# Side-chain substitutions at a nanobody interface with a prolyl isomerase

A tryptophan, grouped with phenylalanines and tyrosines, marks the binding site on this peptidyl-prolyl cis-trans isomerase from Pseudomonadota. All structures and effects on binding described here are computed predictions, not laboratory measurements.

Target sequence: MKCSFFGLALVLAATSSFAAAPAKETLPSGVVIETIKAGTGASPKATDTVVVNYRGTLADGTEFDSSYKRGQPATFPLNRVVPCWTQGIQHVNVGGKAKLTCPAATAYGERGIPGVIPSNATLTFEVQVLSLQ

Starting nanobody (VHH): QVQLVESGGGMVQPGGSLRLSCAASGFLLSLYYWHWVRRAPGKGPEWVSTISPGDGKTSYADSVEGRFTISRDNAKNTLYLQMNSLKPEDTALYYCAKLLLLSLGEPAEYWGQGTQVTVSS

Computed backbone of the complex, before any changes:
Amino acid sequence: MKCSFFGLALVLAATSSFAAAPAKETLPSGVVIETIKAGTGASPKATDTVVVNYRGTLADGTEFDSSYKRGQPATFPLNRVVPCWTQGIQHVNVGGKAKLTCPAATAYGERGIPGVIPSNATLTFEVQVLSLQ
Amino acid sequence: QVQLVESGGGMVQPGGSLRLSCAASGFLLSLYYWHWVRRAPGKGPEWVSTISPGDGKTSYADSVEGRFTISRDNAKNTLYLQMNSLKPEDTALYYCAKLLLLSLGEPAEYWGQGTQVTVSS
């Protein structure tokens, strides 16, 4: 008489919800995010400052901007950049790399930038998110 | 602190020449796009010329092409605008600007105080 095993097995299932970023995703704005490398870190928020390496190209393949050519990563407050980046980089976890396709309305629009960005240009960025600040 | 100081303006007769300078501190000129921009009396800003980072590729507004030359001296960290065959229509306040691509709102384009160019007979 009397083997009382009140074993409360607390199984802490560590549910690691890795929502893997889709390989390719189109936002309502027309921004396209193509994941090249999934990051394992946090997902950036619009209020974060991101540290990135990036390369920007025009539709004809002309490179118009690159952090690599400056020899150091660039730092951007995500709520103070072009809408394509604000929207798209939130889908790139820290440690990840993605290709962003930016419709002109999410970048420089009809105005463009004289001598640099044509009117109504669709832009492509390769972005690697290194860290958040 | 980032500073841009334009100089080299003045009064010249039509057909004359001036060379404008823009001395920059706080960053390397060669790493960024640069504009020369002018504002004539009663008008908004007008783009004049651009030089690209690295290879120094240049572009010009149609109104100045063939007469104006943008250049930079990386050792002095100074941007130049050589202005030849000046016309009364070139009368304006000239300033240099650093481009901050990707920025939203007030672009963080840094502007100097400008240097006045007056072309009159």

Numbering is sequential along each chain and follows no antibody scheme. The binder's CDR3 places L102 against target W85 and its aromatic neighbours, CDR1 meets target F64, R70 and V116, and framework W47 rests on target P114 and G115. Each variant is made from, and compared with, the template, meaning the best design so far.

## CDR3 at the aromatic pocket and its rim

L104D, in CDR3, gives a large predicted loss. The leucine lies against target R80 and V81 and forms a backbone hydrogen bond with R80, whereas the variant cannot be placed reliably. Despite the nearby arginine, this position appears to need nonpolar packing more than a negative charge.

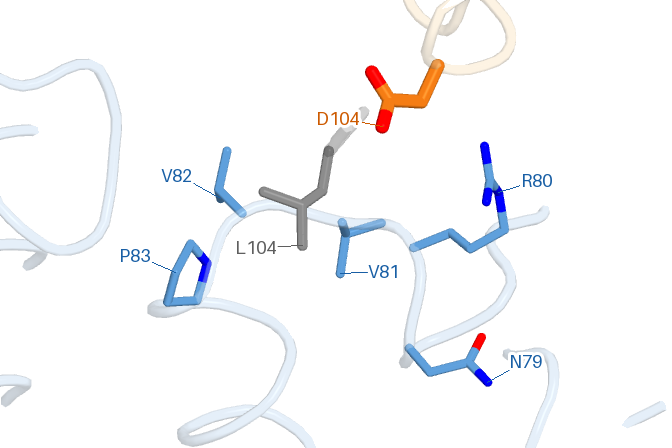
L104D overlaid on the template's pose, with the old side chain gray, the new one orange and target residues N79 to P83 blue. Only one of the repeated predictions is pictured each time, with dashes for its possible hydrogen bonds; some don't hold up in repeat predictions, and the text doesn't count them.

L102I with L104V yields a predicted gain and becomes the template. I102 keeps the leucine's contacts with target Y54, F76, W85 and F125 and its backbone hydrogen bonds to V82 and Y108, while adding V81. V104 adds packing against target V82, and binder L99 now reaches target I113. The beta-branched side chains may fit more snugly, though neither can be credited alone.

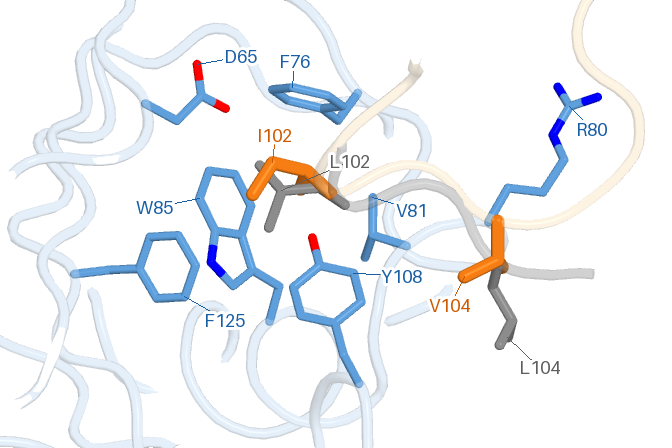
L102I and L104V among target F76, R80, V81, W85 and F125.

## CDR1 and the flanks of CDR3

Combining Y33V in CDR1 with V104I brings a large predicted loss, and no dependable binding mode remains. In the template, Y33 covers target F64 and V116 and hydrogen-bonds to the F64 backbone. Valine has neither the reach nor the hydroxyl for this, although the extra bulk at binder position 104 may also contribute.

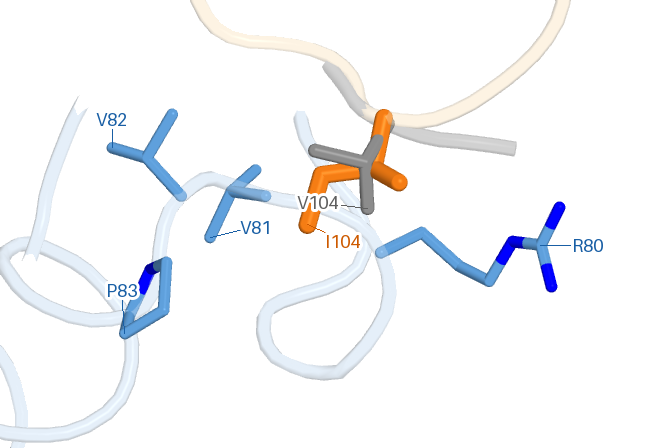
V104I beside target R80, V81, V82 and P83.

W34M in CDR1 and P107R in CDR3 together produce a predicted gain, and both are carried forward. Position 34 has no persistent target contact before or after. R107 replaces a similarly uninvolved proline and brings its positive charge near target R80, which is normally unfavorable. The contacts do not explain this result.

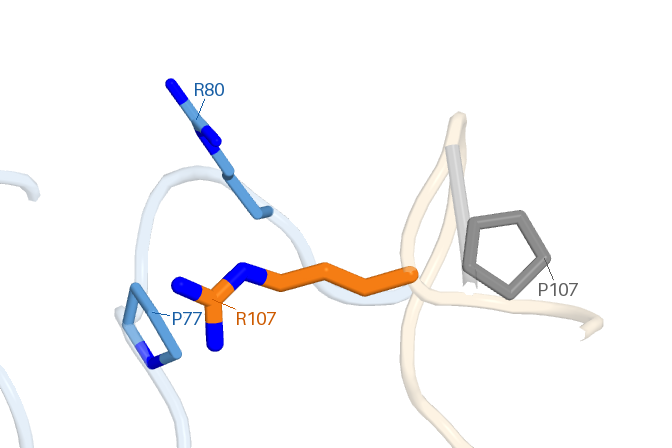
P107R near target P77 and R80.

For L31I in CDR1 with L101K in CDR3, the outcome is a large predicted loss. Template L31 leans on target R70, and L101 on target F64, D65 and V116, but the variant's placement is uncertain. Burying lysine in this partly hydrophobic patch plausibly costs more than D65 can repay, though the substitutions are not separated.

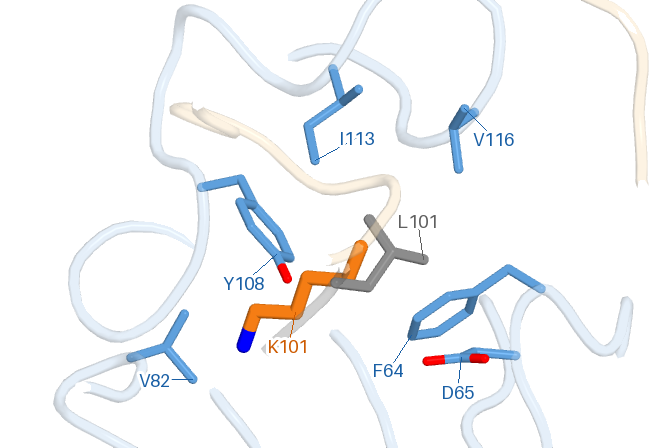
L101K overlaid on the template's pose, near target F64, D65 and V116.

## The pocket and the adjoining proline-glycine loop

I102M is neutral in the prediction, so the template keeps isoleucine. Methionine gives up packing with target Y54 and V81, picks up V82, and retains F76, W85, F125 and both backbone hydrogen bonds. The pocket seems to accept different aliphatic shapes of similar volume.

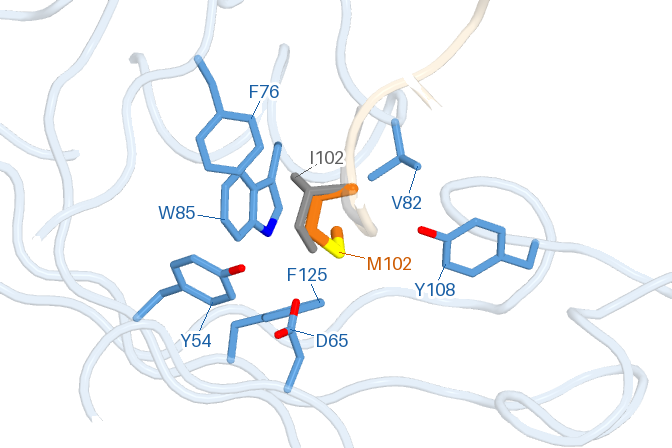
I102M among target Y54, F76, V82, W85 and F125.

T50M, in CDR2, results in a predicted loss. Threonine hydrogen-bonds to the backbone of target P114, while methionine instead lies against target G115 and V116. Binder L101 also loses contact with V116. The new packing apparently does not make up for the interactions given up.

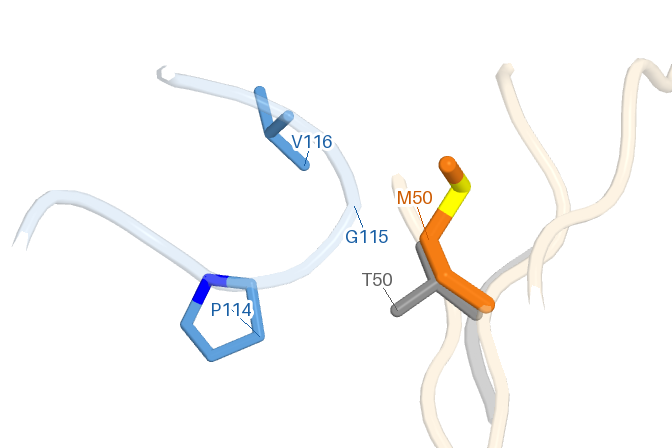
T50M next to target P114, G115 and V116.

The CDR3 pair L101P and E106V incurs a predicted loss. P101 retains target F64 and D65 and gains a backbone hydrogen bond to Y108, but no longer reaches V116. V106 only grazes target R80, and the glutamate had no lasting contact. Proline's shorter reach or rigidity may be responsible, as may the removed charge.

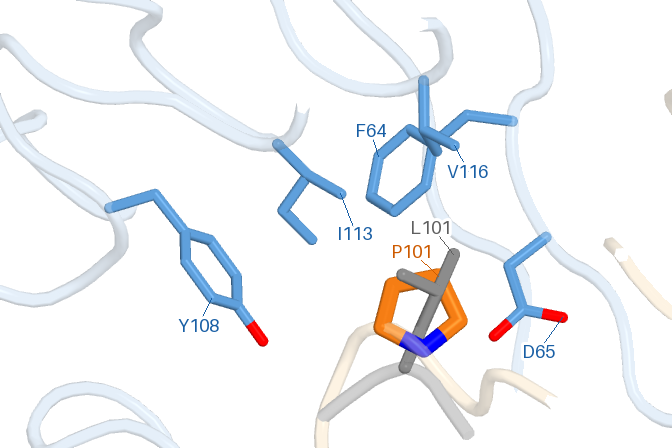
L101P with target F64, D65, Y108 and V116.

When L101Y is combined with S103D, also in CDR3, the predicted loss is large, and the complex has no reliable arrangement. Tyrosine may crowd the space that leucine fills beside target F64, D65 and V116. Aspartate may also be hard to accommodate where serine just brushes target F76, R80 and V81.

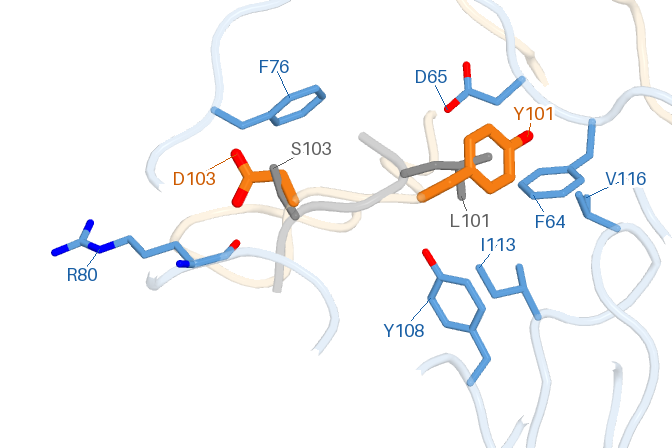
L101Y and S103D near target F64, D65, F76 and R80.

I102G causes a large predicted loss, with no well-defined complex. Glycine could in principle make the same backbone hydrogen bonds, but it offers nothing to target Y54, F76, W85 and F125 and makes the loop more flexible. This suggests that the side chain at binder position 102 serves as an anchor.

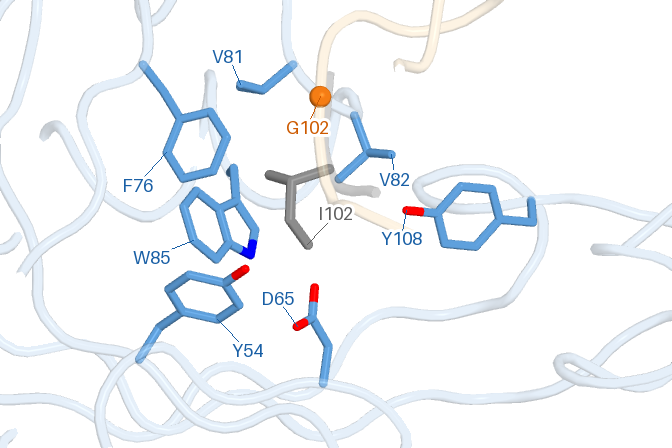
I102G amid target Y54, F76, V81 and W85.

## Contacts around the pocket

L31Y together with V104L shows a predicted loss. The partners are unchanged: Y31 still meets target R70, and L104 keeps target R80, V81 and V82 along with the backbone hydrogen bond. Both side chains are larger, but the contacts reveal no cause.

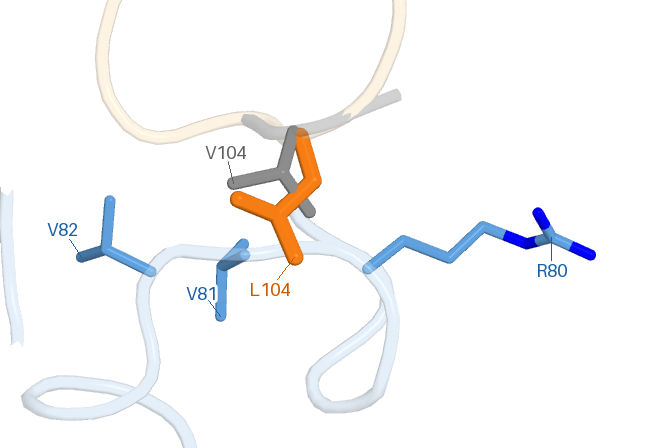
V104L against target R80, V81 and V82.

L101I leads to a predicted loss. Isoleucine preserves the leucine's contacts with target F64, D65 and V116, and adds Y108, I113 and a backbone hydrogen bond to Y108. The result is not explained by these changes, which shows that more contacts need not mean stronger predicted binding.

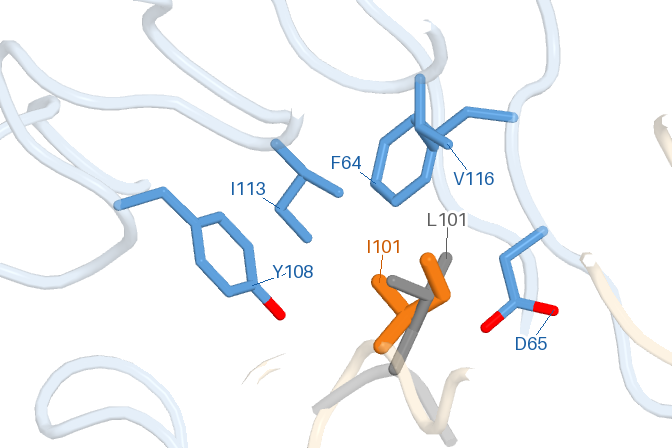
L101I among target F64, D65, Y108, I113 and V116.

Y33W delivers a predicted gain and enters the template. Tryptophan keeps the hydrogen bond to the target F64 backbone and the contact with V116, though it no longer packs against F64. Binder H35 gains a hydrogen bond to the backbone of target P114, while binder L101 loses target V116. The larger ring may seat CDR1 better against this loop while still supplying a donor.

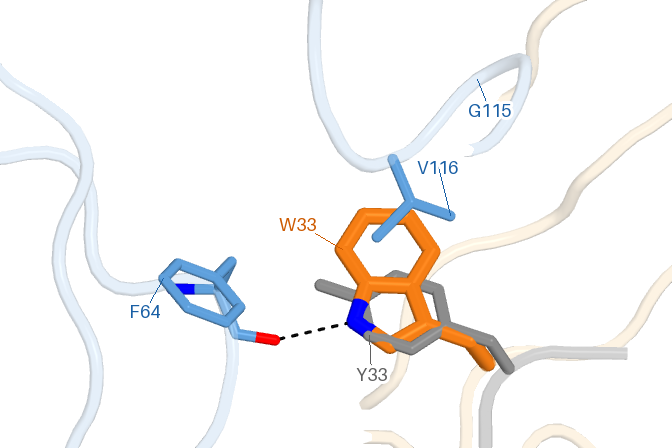
Y33W beside target F64, G115 and V116.

## The CDR3 tip

I102F paired with S103L registers a large predicted loss. F102 retains the aromatic contacts and both backbone hydrogen bonds, exchanging target V81 for D65. L103 presses on target F76, which serine only skims. The added bulk may strain the fit, at either position or both.

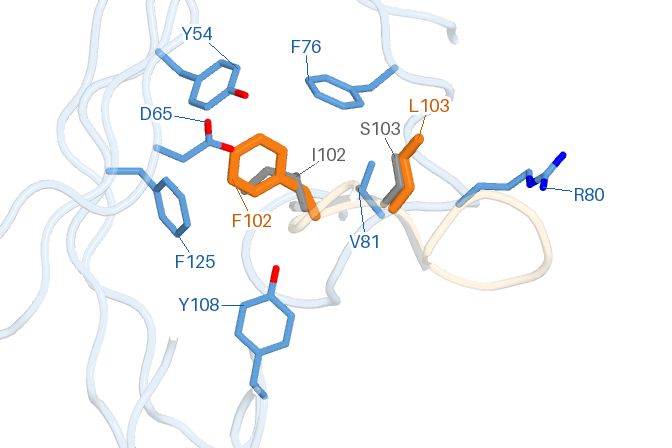
I102F and S103L with target Y54, D65, F76 and F125.

With I102A and V104R, the predicted loss is large and the binder finds no consistent position. Alanine probably leaves most of the aromatic pocket empty, while arginine would put a like charge beside target R80 in place of valine's compact packing. Either could account for the result.

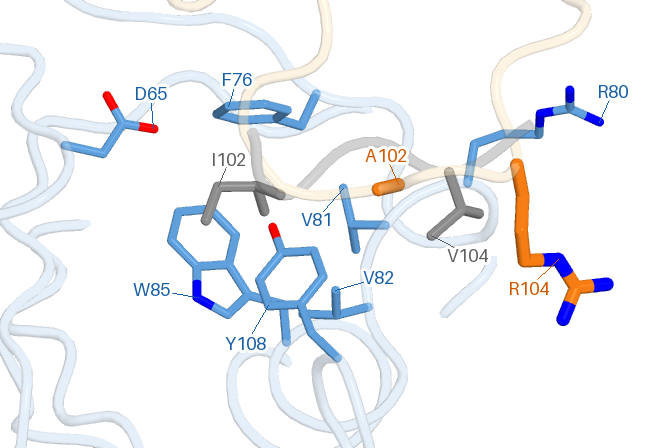
I102A and V104R near target F76, R80, V81 and W85.

G105I, in CDR3, gives a large predicted loss. Glycine makes no stable target contact, whereas isoleucine lies against target R80. The added contact does not explain the outcome, but the loop may need a backbone conformation that glycine adopts easily and isoleucine resists.

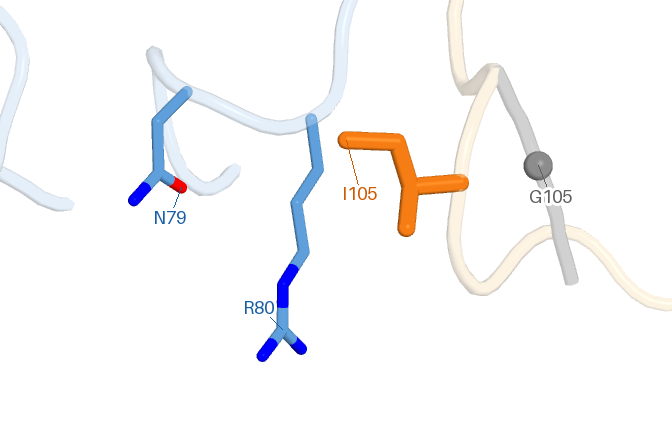
G105I next to target N79 and R80.

## What the target wants from a binder

The best design overall carries Y33W, W34M, L102I, L104V and P107R. Its interface is modelled with confidence and represents a large predicted gain over the start.

Final sequence: QVQLVESGGGMVQPGGSLRLSCAASGFLLSLYWMHWVRRAPGKGPEWVSTISPGDGKTSYADSVEGRFTISRDNAKNTLYLQMNSLKPEDTALYYCAKLLLISVGERAEYWGQGTQVTVSS

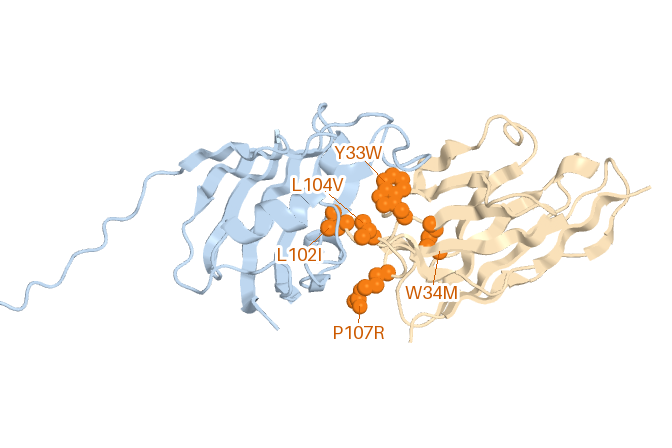
The final complex, with the target pale blue, the binder pale orange and side chains that differ from the start as orange spheres.

The predictions favor a medium-sized aliphatic residue, isoleucine or methionine, at binder position 102, filling the pocket around target W85 while its backbone bonds to target V82 and Y108. On either side, they prefer leucine at 101, against target F64 and D65, and a compact nonpolar residue such as valine at 104, along target R80 to V82.

Outside the pocket, they favor side chains that hydrogen-bond to the target backbone: binder W33 to F64, and binder H35 and T50 to P114. Binder W47 adds packing on target P114 and G115, as do binder L31 and Y32 on target R70. Binder M34 and R107 are favored as a pair, for unclear reasons.

On the evidence of single substitutions, the predictions argue against emptying position 102, placing aspartate at 104 or isoleucine at 101, and exchanging T50 or G105 for a larger hydrophobic residue. Paired substitutions add weaker cautions against a small side chain at 33, charge at 101, 103 or 104, and extra bulk from 101 to 103.